# Reshaping a nanobody against a DUF2442 protein

The target is a DUF2442 domain-containing protein from Bacteroidota, and the sequence used here may be one domain of it. The binding site spans several strands near its N-terminus, together with neighbouring loops and helices.

Target sequence: MENIKRIWLTDEAVCIETKDGKTGKEYFTDYPSLKNATPGQREKYITSPFGIHWPDLDEDLSFGGFFRPKPEPTEIVKTFRKLHELNISAFARRLGISQPLMAAYLNGSKSPGEKRKKEIEKELHRIGQELIEISF

Starting nanobody: EVQLVESGGGLVQAGGSLRLSCAASGFTFSEYAMTWYRQAPGKEREWVAAIDSNGGTDYADSVKGRFTISRDNSKNTVYLQMNSLKPEDTAVYYCNVNIVTEDYISTNYWGQGTQVTVSS

Co-folded model of the target and the binder:
């Protein structure tokens, strides 16, 4: 498989570089266990010839998967990548949908319809309004 | 032995600038990405910026447009130019390199850090 030279984490992704200079990213949003994890939990990975493994999160990413062609991210996916504090499972509950369905929207295996897109947008706006109304 | 030594921190007024340096030894510097992290008291360490072996850069949203990472392979040194500093940039700044060995063991090496304090 790919000869891996280095691994690093950003606020949105785990990144790798091969010895021949190719870089790849896997976004935390694509994996609910990683999206919902703290930065400290994300740092607790181990490596093998096959990939990167988070035993405490029961998550594994193959090195080959970093370079597999992926569809262009939708605006919903781009938005959720930026919302570091948003828990995907909790958001799915607010919408009344399952976590696997929400994960499928965010990894691109299923596309939400126009009605569902508007529901997602409305719920994001509702969370924003709740934050604005906080007073201590 | 891999060693990273940060310098250039200090006290600065909001809106000011600082340039951090990280001198590296014990590995082939030019072949590895270098990364800056920071940690404020009572908070988790957060990623700030990275520069790859080809000079490609990436930044956290909170510092984009204000911070610039660069490297000088002839001096085995990575830099972080910090402009338009804000009180929320106050933290200990750490230089980091990750090295994956031929047997796929990943090790992170850290410097001791340099304190940056931005007063309002």
């Amino acid at each position: 498989m790919e000869n891996i030279k280095r691994i690093w984490l950003t606020d949105e992704a785990v990144c790798i570089e091969t010895k021949d200079g190719k870089t790849g990213k896997e976004y935390f949003t694509d994996y609910p266990s990683l999206k919902n994890a703290t930065p400290g939990q994300r740092e607790k990975y181990i490596t093998s010839p096959f990939g990167i493994h988070w035993p405490d999160l029961d998550e594994d990413l193959s090195f080959g998967g970093f370079f597999r062609p992926k569809p262009e991210p939708t605006e919903i996916v781009k938005t959720f990548r930026k919302l570091h504090e948003l828990n995907i499972s909790a958001f799915a509950r607010r919408l009344g949908i399952s976590q696997p369905l929400m994960a499928a929207y965010l990894n691109g295996s299923k596309s939400p319809g126009e009605k569902r897109k508007k529901e997602i947008e409305k719920e994001l706006h509702r969370i924003g309004q709740e934050l604005i109304e906080i007073s201590f | 032995e891999v060693q990273l030594v940060e310098s250039g921190g200090g006290l600065v007024q909001a809106g000011g600038s600082l340039r951090l340096s990280c001198a590296a030894s014990g590995f082939t510097f030019s072949e590895y990405a270098m990364t800056w992290y920071r940690q404020a008291p009572g908070k988790e360490r957060e990623w700030v910026a990275a520069i790859d072996s080809n000079g490609g850069t990436d930044y956290a949203d909170s510092v984009k447009g204000r911070f610039t990472i660069s490297r000088d392979n002839s001096k085995n040194t990575v830099y972080l130019q910090m402009n338009s500093l804000k009180p929320e940039d106050t933290a200990v700044y750490y230089c980091n390199v990750n090295i994956v060995t031929e047997d796929y063991i990943s090790t992170n090496y850290w410097g001791q850090g340099t304190q940056v304090t931005v007063s309002s």

The binder is a 120-residue nanobody with three variable loops, CDR1 to CDR3, numbered sequentially along the chain and not by an antibody convention. All structures, and all judgements of whether binding rises, falls or holds, are computed rather than measured.

## 1. Y32P, E102I and Y104D

This mutant, with one swap in CDR1 and two in CDR3, is predicted to be a weaker binder than the starting design. Originally, the binder's Tyr32 packs against target Lys5, and its Glu102 forms a salt bridge with target Lys19. Its Tyr104 lies against target Ser48, Pro49 and Phe63 and makes hydrogen bonds to Glu2 and Thr47.

The mutant cannot be placed reliably on the target. Removing two aromatic rings and a charge pair is a plausible cause, but their effects cannot be separated.

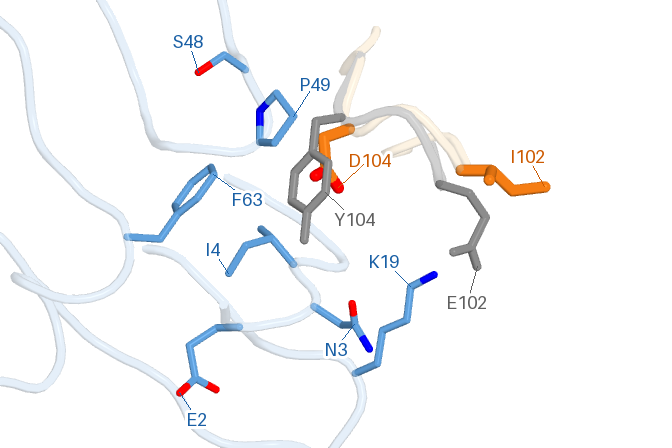
Y104D and E102I, laid onto the earlier pose near target Lys19, Pro49 and Phe63, with old side chains gray, new ones orange and target residues blue. In every panel, a dashed line is a polar contact in that particular model; a bond that most other predictions lack is treated as absent in the text.

## 2. I105L and S106M

The predicted effect of these CDR3 swaps on binding, judged against the starting design, is a reduction. Binder Ile105 only grazes target Thr47, whereas Ser106 hydrogen-bonds to target Tyr45 and, through the backbone, to Thr47. The mutant's position is uncertain. Methionine lacks serine's hydroxyl, which may matter, although Leu105 could also contribute.

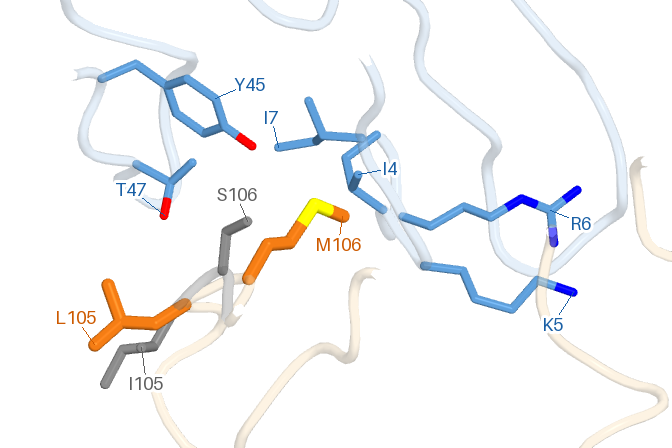
S106M and I105L, laid onto the earlier pose beside target Tyr45 and Thr47.

## 3. D52L

Predicted binding by this CDR2 mutant surpasses that of the starting design. Binder Asp52 makes only marginal contact with target Glu17, another acid. Leu52 instead packs against target Trp8 and Thr23, and the binder's framework Asp61 gains packing on target Lys82.

An uncharged side chain probably suits the tryptophan ring better and avoids repulsion from Glu17. This mutant becomes the best design so far.

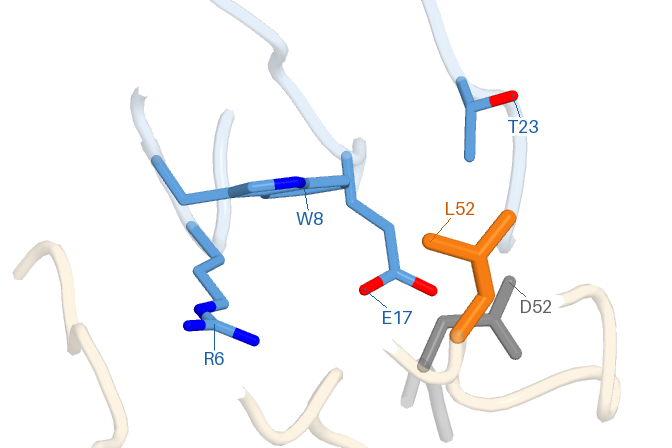
D52L among target Arg6, Trp8, Glu17 and Thr23.

## 4. E102D

Modelling this CDR3 swap suggests essentially unchanged binding. In the Leu52 design, binder Glu102 hardly reaches target Lys19, while the shorter Asp102 forms a salt bridge with it. The bridge brings no evident gain, perhaps because pairing charges costs them favorable contact with water. The swap is not kept.

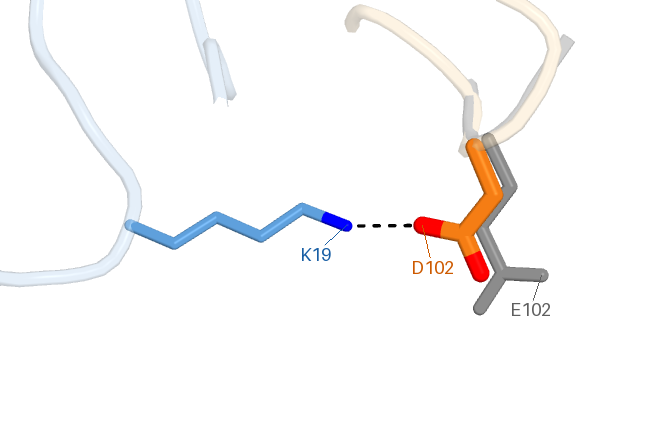
E102D beside target Lys19.

## 5. N54G, D58E and E102D

Two CDR2 swaps combined with E102D likely make the nanobody a much looser binder than the best design so far. Beforehand, binder Asn54 brushes target Gly21, Asp58 forms a salt bridge with target Lys25, and Glu102 has little contact with Lys19. No dependable binding orientation emerges afterwards. Every charge is preserved, and the old contacts do not explain so large a loss.

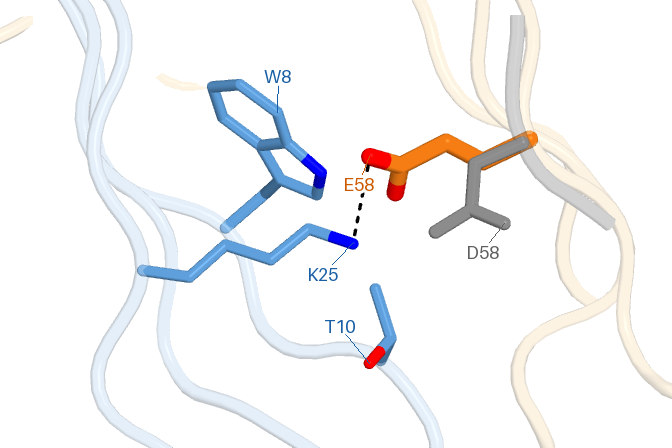
D58E with target Trp8, Thr10 and Lys25.

## 6. D58E and E102D

With only the two acid swaps, the mutant is expected to bind far less strongly than the best design so far. It too lacks a well-defined pose, so N54G is not needed for the loss. Since E102D alone is neutral, suspicion falls on D58E or the pairing. A longer acid might disturb the bridge to target Lys25 in this background.

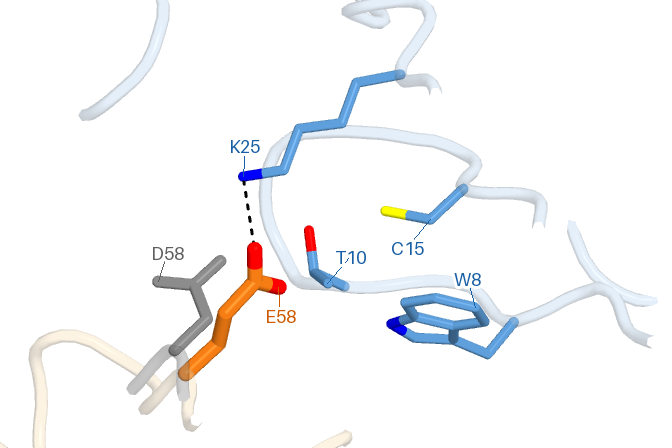
D58E near target Trp8, Thr10, Cys15 and Lys25.

## 7. D58F, V100D and S106T

This mutant of CDR2 and CDR3, set against the best design so far, is a much weaker binder in the model. Binder Val100 normally packs along target Ile4 through Ile7, with a backbone-to-backbone hydrogen bond to Lys5.

Aspartate puts a charge into that snug position, Phe58 cannot bridge to target Lys25, and Thr106 adds a branch beside the hydroxyl that bonds to target Tyr45. Any of these could be why the complex is left unresolved.

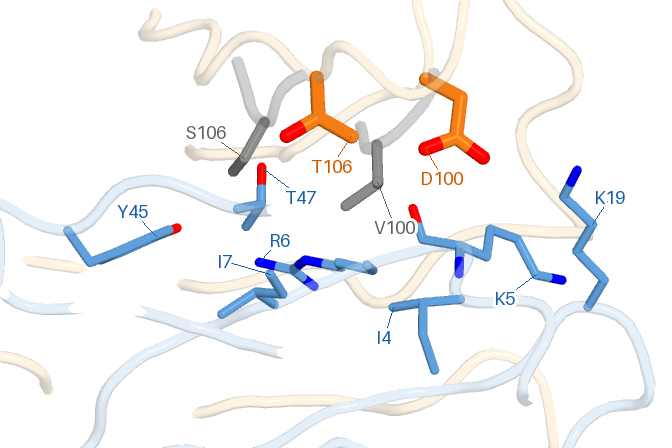
V100D and S106T, laid onto the earlier pose near target Ile4 to Ile7, Tyr45 and Thr47.

## 8. V97Y, V100I and E102D

The computed effect of these CDR3 swaps, judged against the best design so far, is a large reduction in binding. Binder Val97 scarcely meets target Arg6, while Val100 fits closely against the Ile4 to Ile7 stretch. Both valines become larger, and the mutant has no convincing placement. Crowding is possible, but neither enlargement is tested alone.

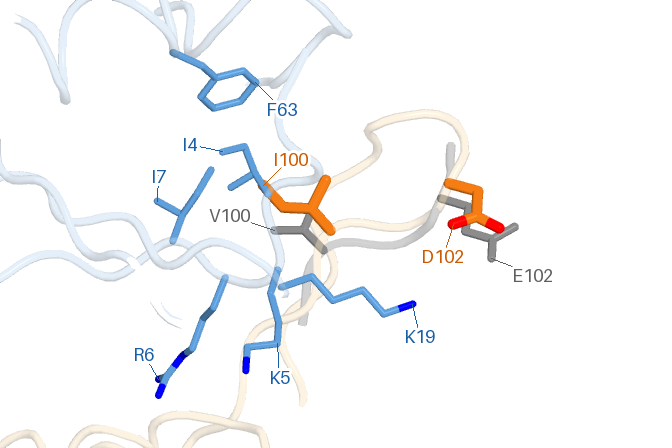
V100I and E102D with target Ile4 to Ile7, Lys19 and Phe63.

## 9. M34D, L52T and D58E

Modelled binding by this mutant of CDR1 and CDR2 exceeds that of the best design so far. The swapped residues keep their partners: Asp34, like methionine, just touches target Arg6, Thr52 packs on Trp8 and Thr23, and Glu58 bridges to Lys25. Nearby, binder Ser53 gains a hydrogen bond to target Lys5, and Asn54 gains one to the backbone of target Gly21.

The smaller threonine may let CDR2 settle closer, though no single swap can be credited. Glu58 is evidently acceptable in this setting, despite mutants 5 and 6. All three swaps are carried forward.

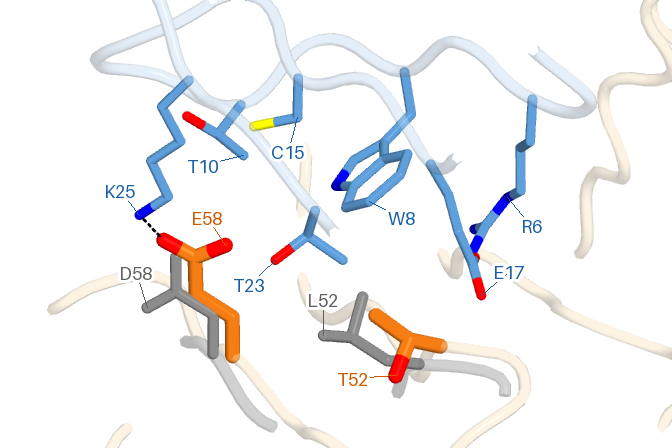
L52T and D58E with target Trp8, Glu17, Thr23 and Lys25.

## 10. N98Q

Modelling this CDR3 swap suggests far poorer binding than in the best design so far. Binder Asn98 packs on target Ile7 and hydrogen-bonds to its backbone and to Tyr45. Gln98 still touches both residues and adds a backbone hydrogen bond with target Arg6, but the bond to Ile7 disappears, as does binder Ser106's bond to Tyr45. One extra methylene seems enough to upset this network.

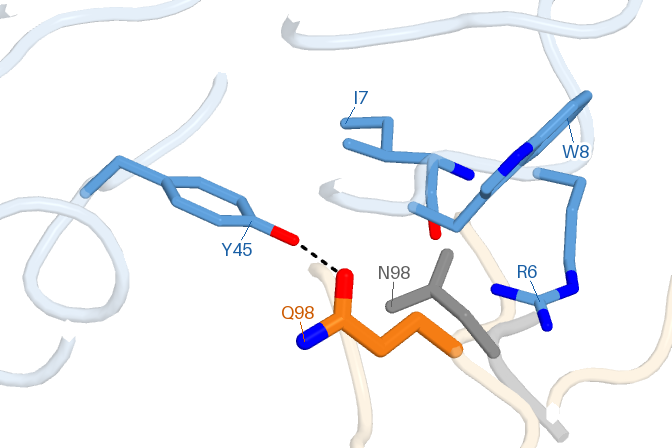
N98Q among target Arg6, Ile7, Trp8 and Tyr45.

## 11. S53A and S106P

These swaps, in CDR2 and CDR3, are predicted to make the nanobody a much looser binder than the best design so far. Ala53 loses serine's side-chain hydrogen bonds to target Lys5 and Glu17, keeping only a backbone bond to Glu17. Pro106 packs on target Tyr45 and Thr47 but bonds to neither, having no hydroxyl or backbone NH.

Elsewhere, binder Thr35 gains packing on target Trp8, and Asp61 loses its packing on Lys82. The new packing apparently cannot replace the lost hydrogen bonds.

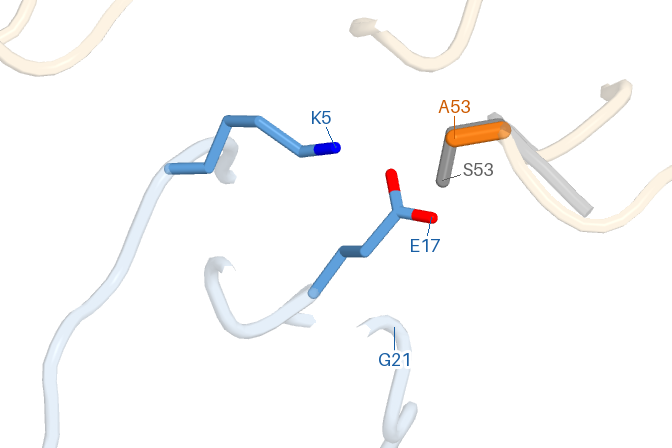
S53A beside target Lys5, Glu17 and Gly21.

## 12. I51Q

This CDR2 mutant is expected to bind about as strongly as the best design so far. Binder Ile51 makes a backbone hydrogen bond with target Arg6, which Gln51 only skims. The side chain seems to contribute little to the interface, and Ile51 stays.

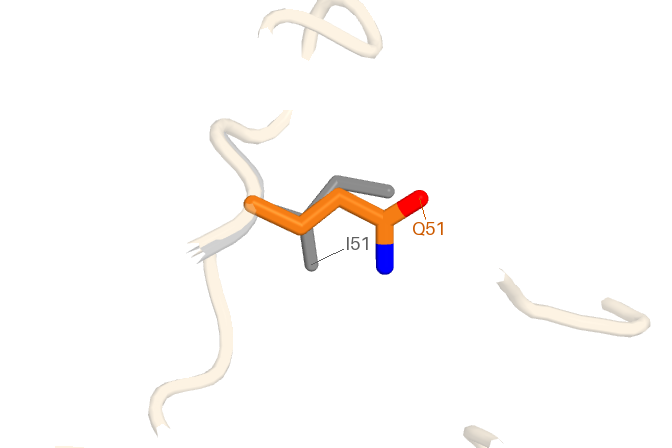
I51Q, with no target residue close enough to be drawn.

## 13. E58I and Y104R

This mutant, set against the best design so far, is predicted to be a far weaker binder. Isoleucine in CDR2 cannot keep Glu58's bridge to target Lys25. Arginine in CDR3 replaces the ring that packs on target Ile4, Ser48, Pro49 and Phe63. The mutant finds no clear seat, and as in mutant 1, a charge may be ill suited to this largely nonpolar patch.

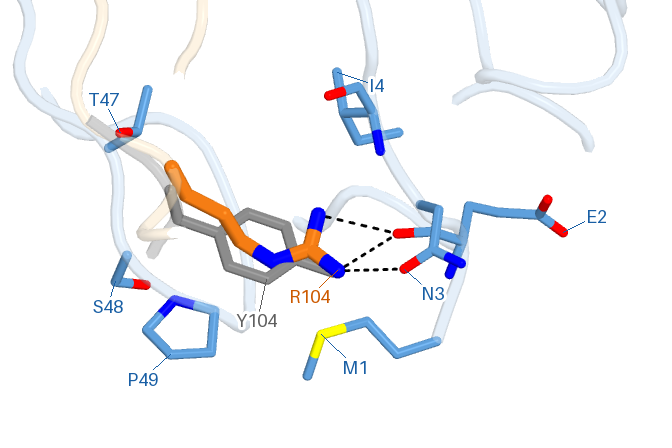
Y104R near target Glu2, Ile4, Thr47, Ser48 and Pro49.

## 14. A33G and E102D

The predicted effect of this CDR1 and CDR3 pair, judged against the best design so far, is an improvement in binding. Gly33 gives up most of alanine's packing on target Arg6, but neighbouring binder Tyr32 gains a backbone hydrogen bond with that arginine. Asp102 retains the bridge to target Lys19, while binder Asp61 stops packing on Lys82.

Glycine may let CDR1 adjust around Arg6. E102D was neutral earlier, but in a different background, so the credit remains uncertain. Both swaps are kept.

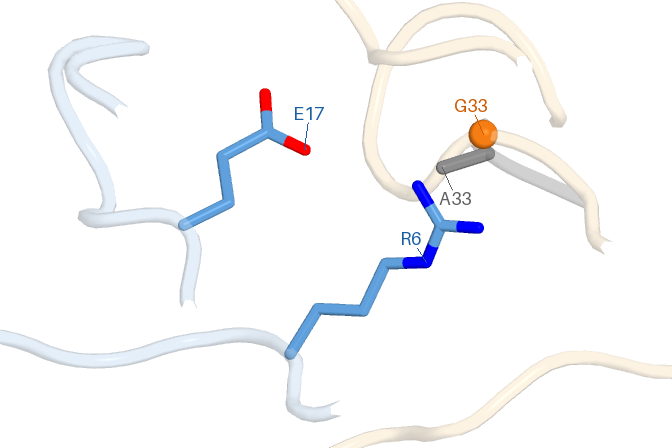
A33G near target Arg6 and Glu17.

## 15. S53H and N98R

Computed binding by this mutant of CDR2 and CDR3 trails that of the best design so far. His53 bonds to and packs on target Glu17 but loses serine's bond to Lys5. Arg98 makes backbone bonds with target Ile7 and Tyr45, yet no longer packs on Ile7. Binder Ser106 again loses its bond to Tyr45, suggesting, with mutant 10, that longer residues at position 98 disturb it.

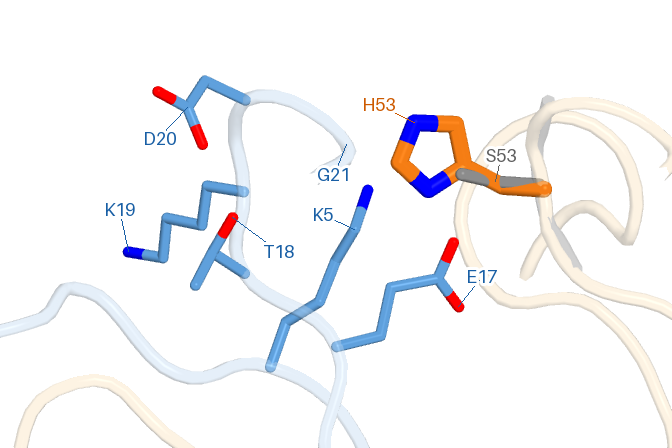
S53H with target Lys5, Glu17, Lys19 and Gly21.

## 16. E31F, Y32W and V100W

Modelling these swaps in CDR1 and CDR3 suggests much poorer binding than in the best design so far. Binder Glu31, Tyr32 and Val100 all meet target Lys5 or Arg6 through backbone hydrogen bonds, and the last two also pack there. With three bulkier side chains, the pose becomes unreliable, possibly because they hold the chains apart.

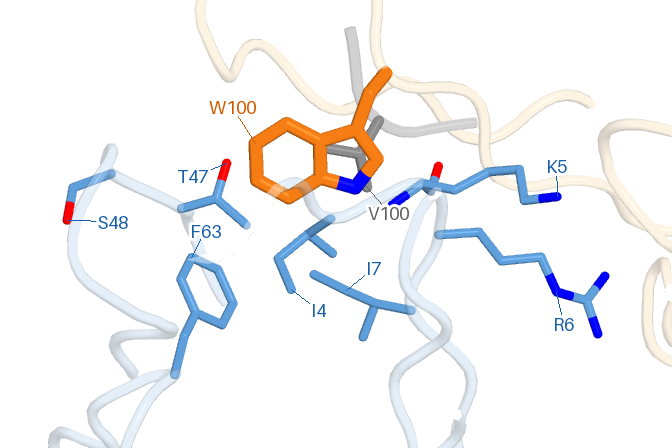
V100W near target Ile4 to Ile7, Thr47 and Phe63.

## What this target asks of a binder

The best design overall is mutant 14, which differs from the start by A33G, M34D, D52T, D58E and E102D. Its predicted binding is far better than that of the starting nanobody, although the modelled interface is only moderately certain.

Final sequence: EVQLVESGGGLVQAGGSLRLSCAASGFTFSEYGDTWYRQAPGKEREWVAAITSNGGTEYADSVKGRFTISRDNSKNTVYLQMNSLKPEDTAVYYCNVNIVTDDYISTNYWGQGTQVTVSS

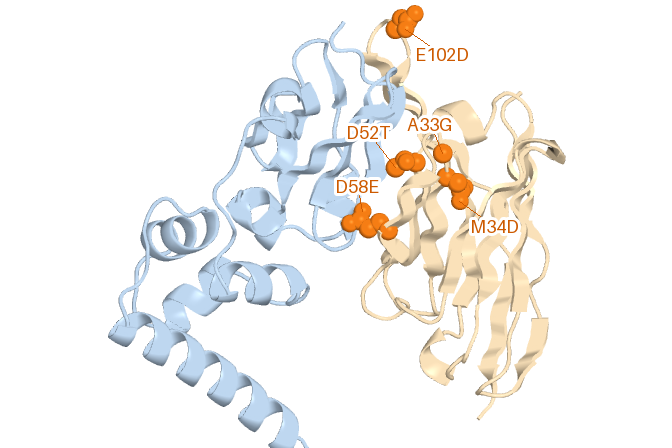
The whole final complex, with the target pale blue, the binder pale orange and side chains that differ from the start shown as orange spheres.

The predictions favor a close fit along target Ile4 to Ile7, supplied by binder Val100, Asn98 and the CDR1 backbone, where position 33 can be glycine. They favor an uncharged residue at binder position 52 against target Trp8 and Thr23, and Tyr104 against target Pro49 and Phe63. Small hydroxyl side chains appear to suit binder positions 53 and 106, reaching target Lys5 and Glu17 from the first and Tyr45 from the second. Acids at binder positions 58 and 102 pair with target Lys25 and Lys19, with the preferred length apparently depending on the surrounding sequence.

The clearest thing to avoid is lengthening Asn98. Mutants that enlarge or charge Val100, put a charge in place of Tyr104, or remove the acid at 58 or either serine hydroxyl also fare poorly in prediction, though each carries other swaps that may share the blame.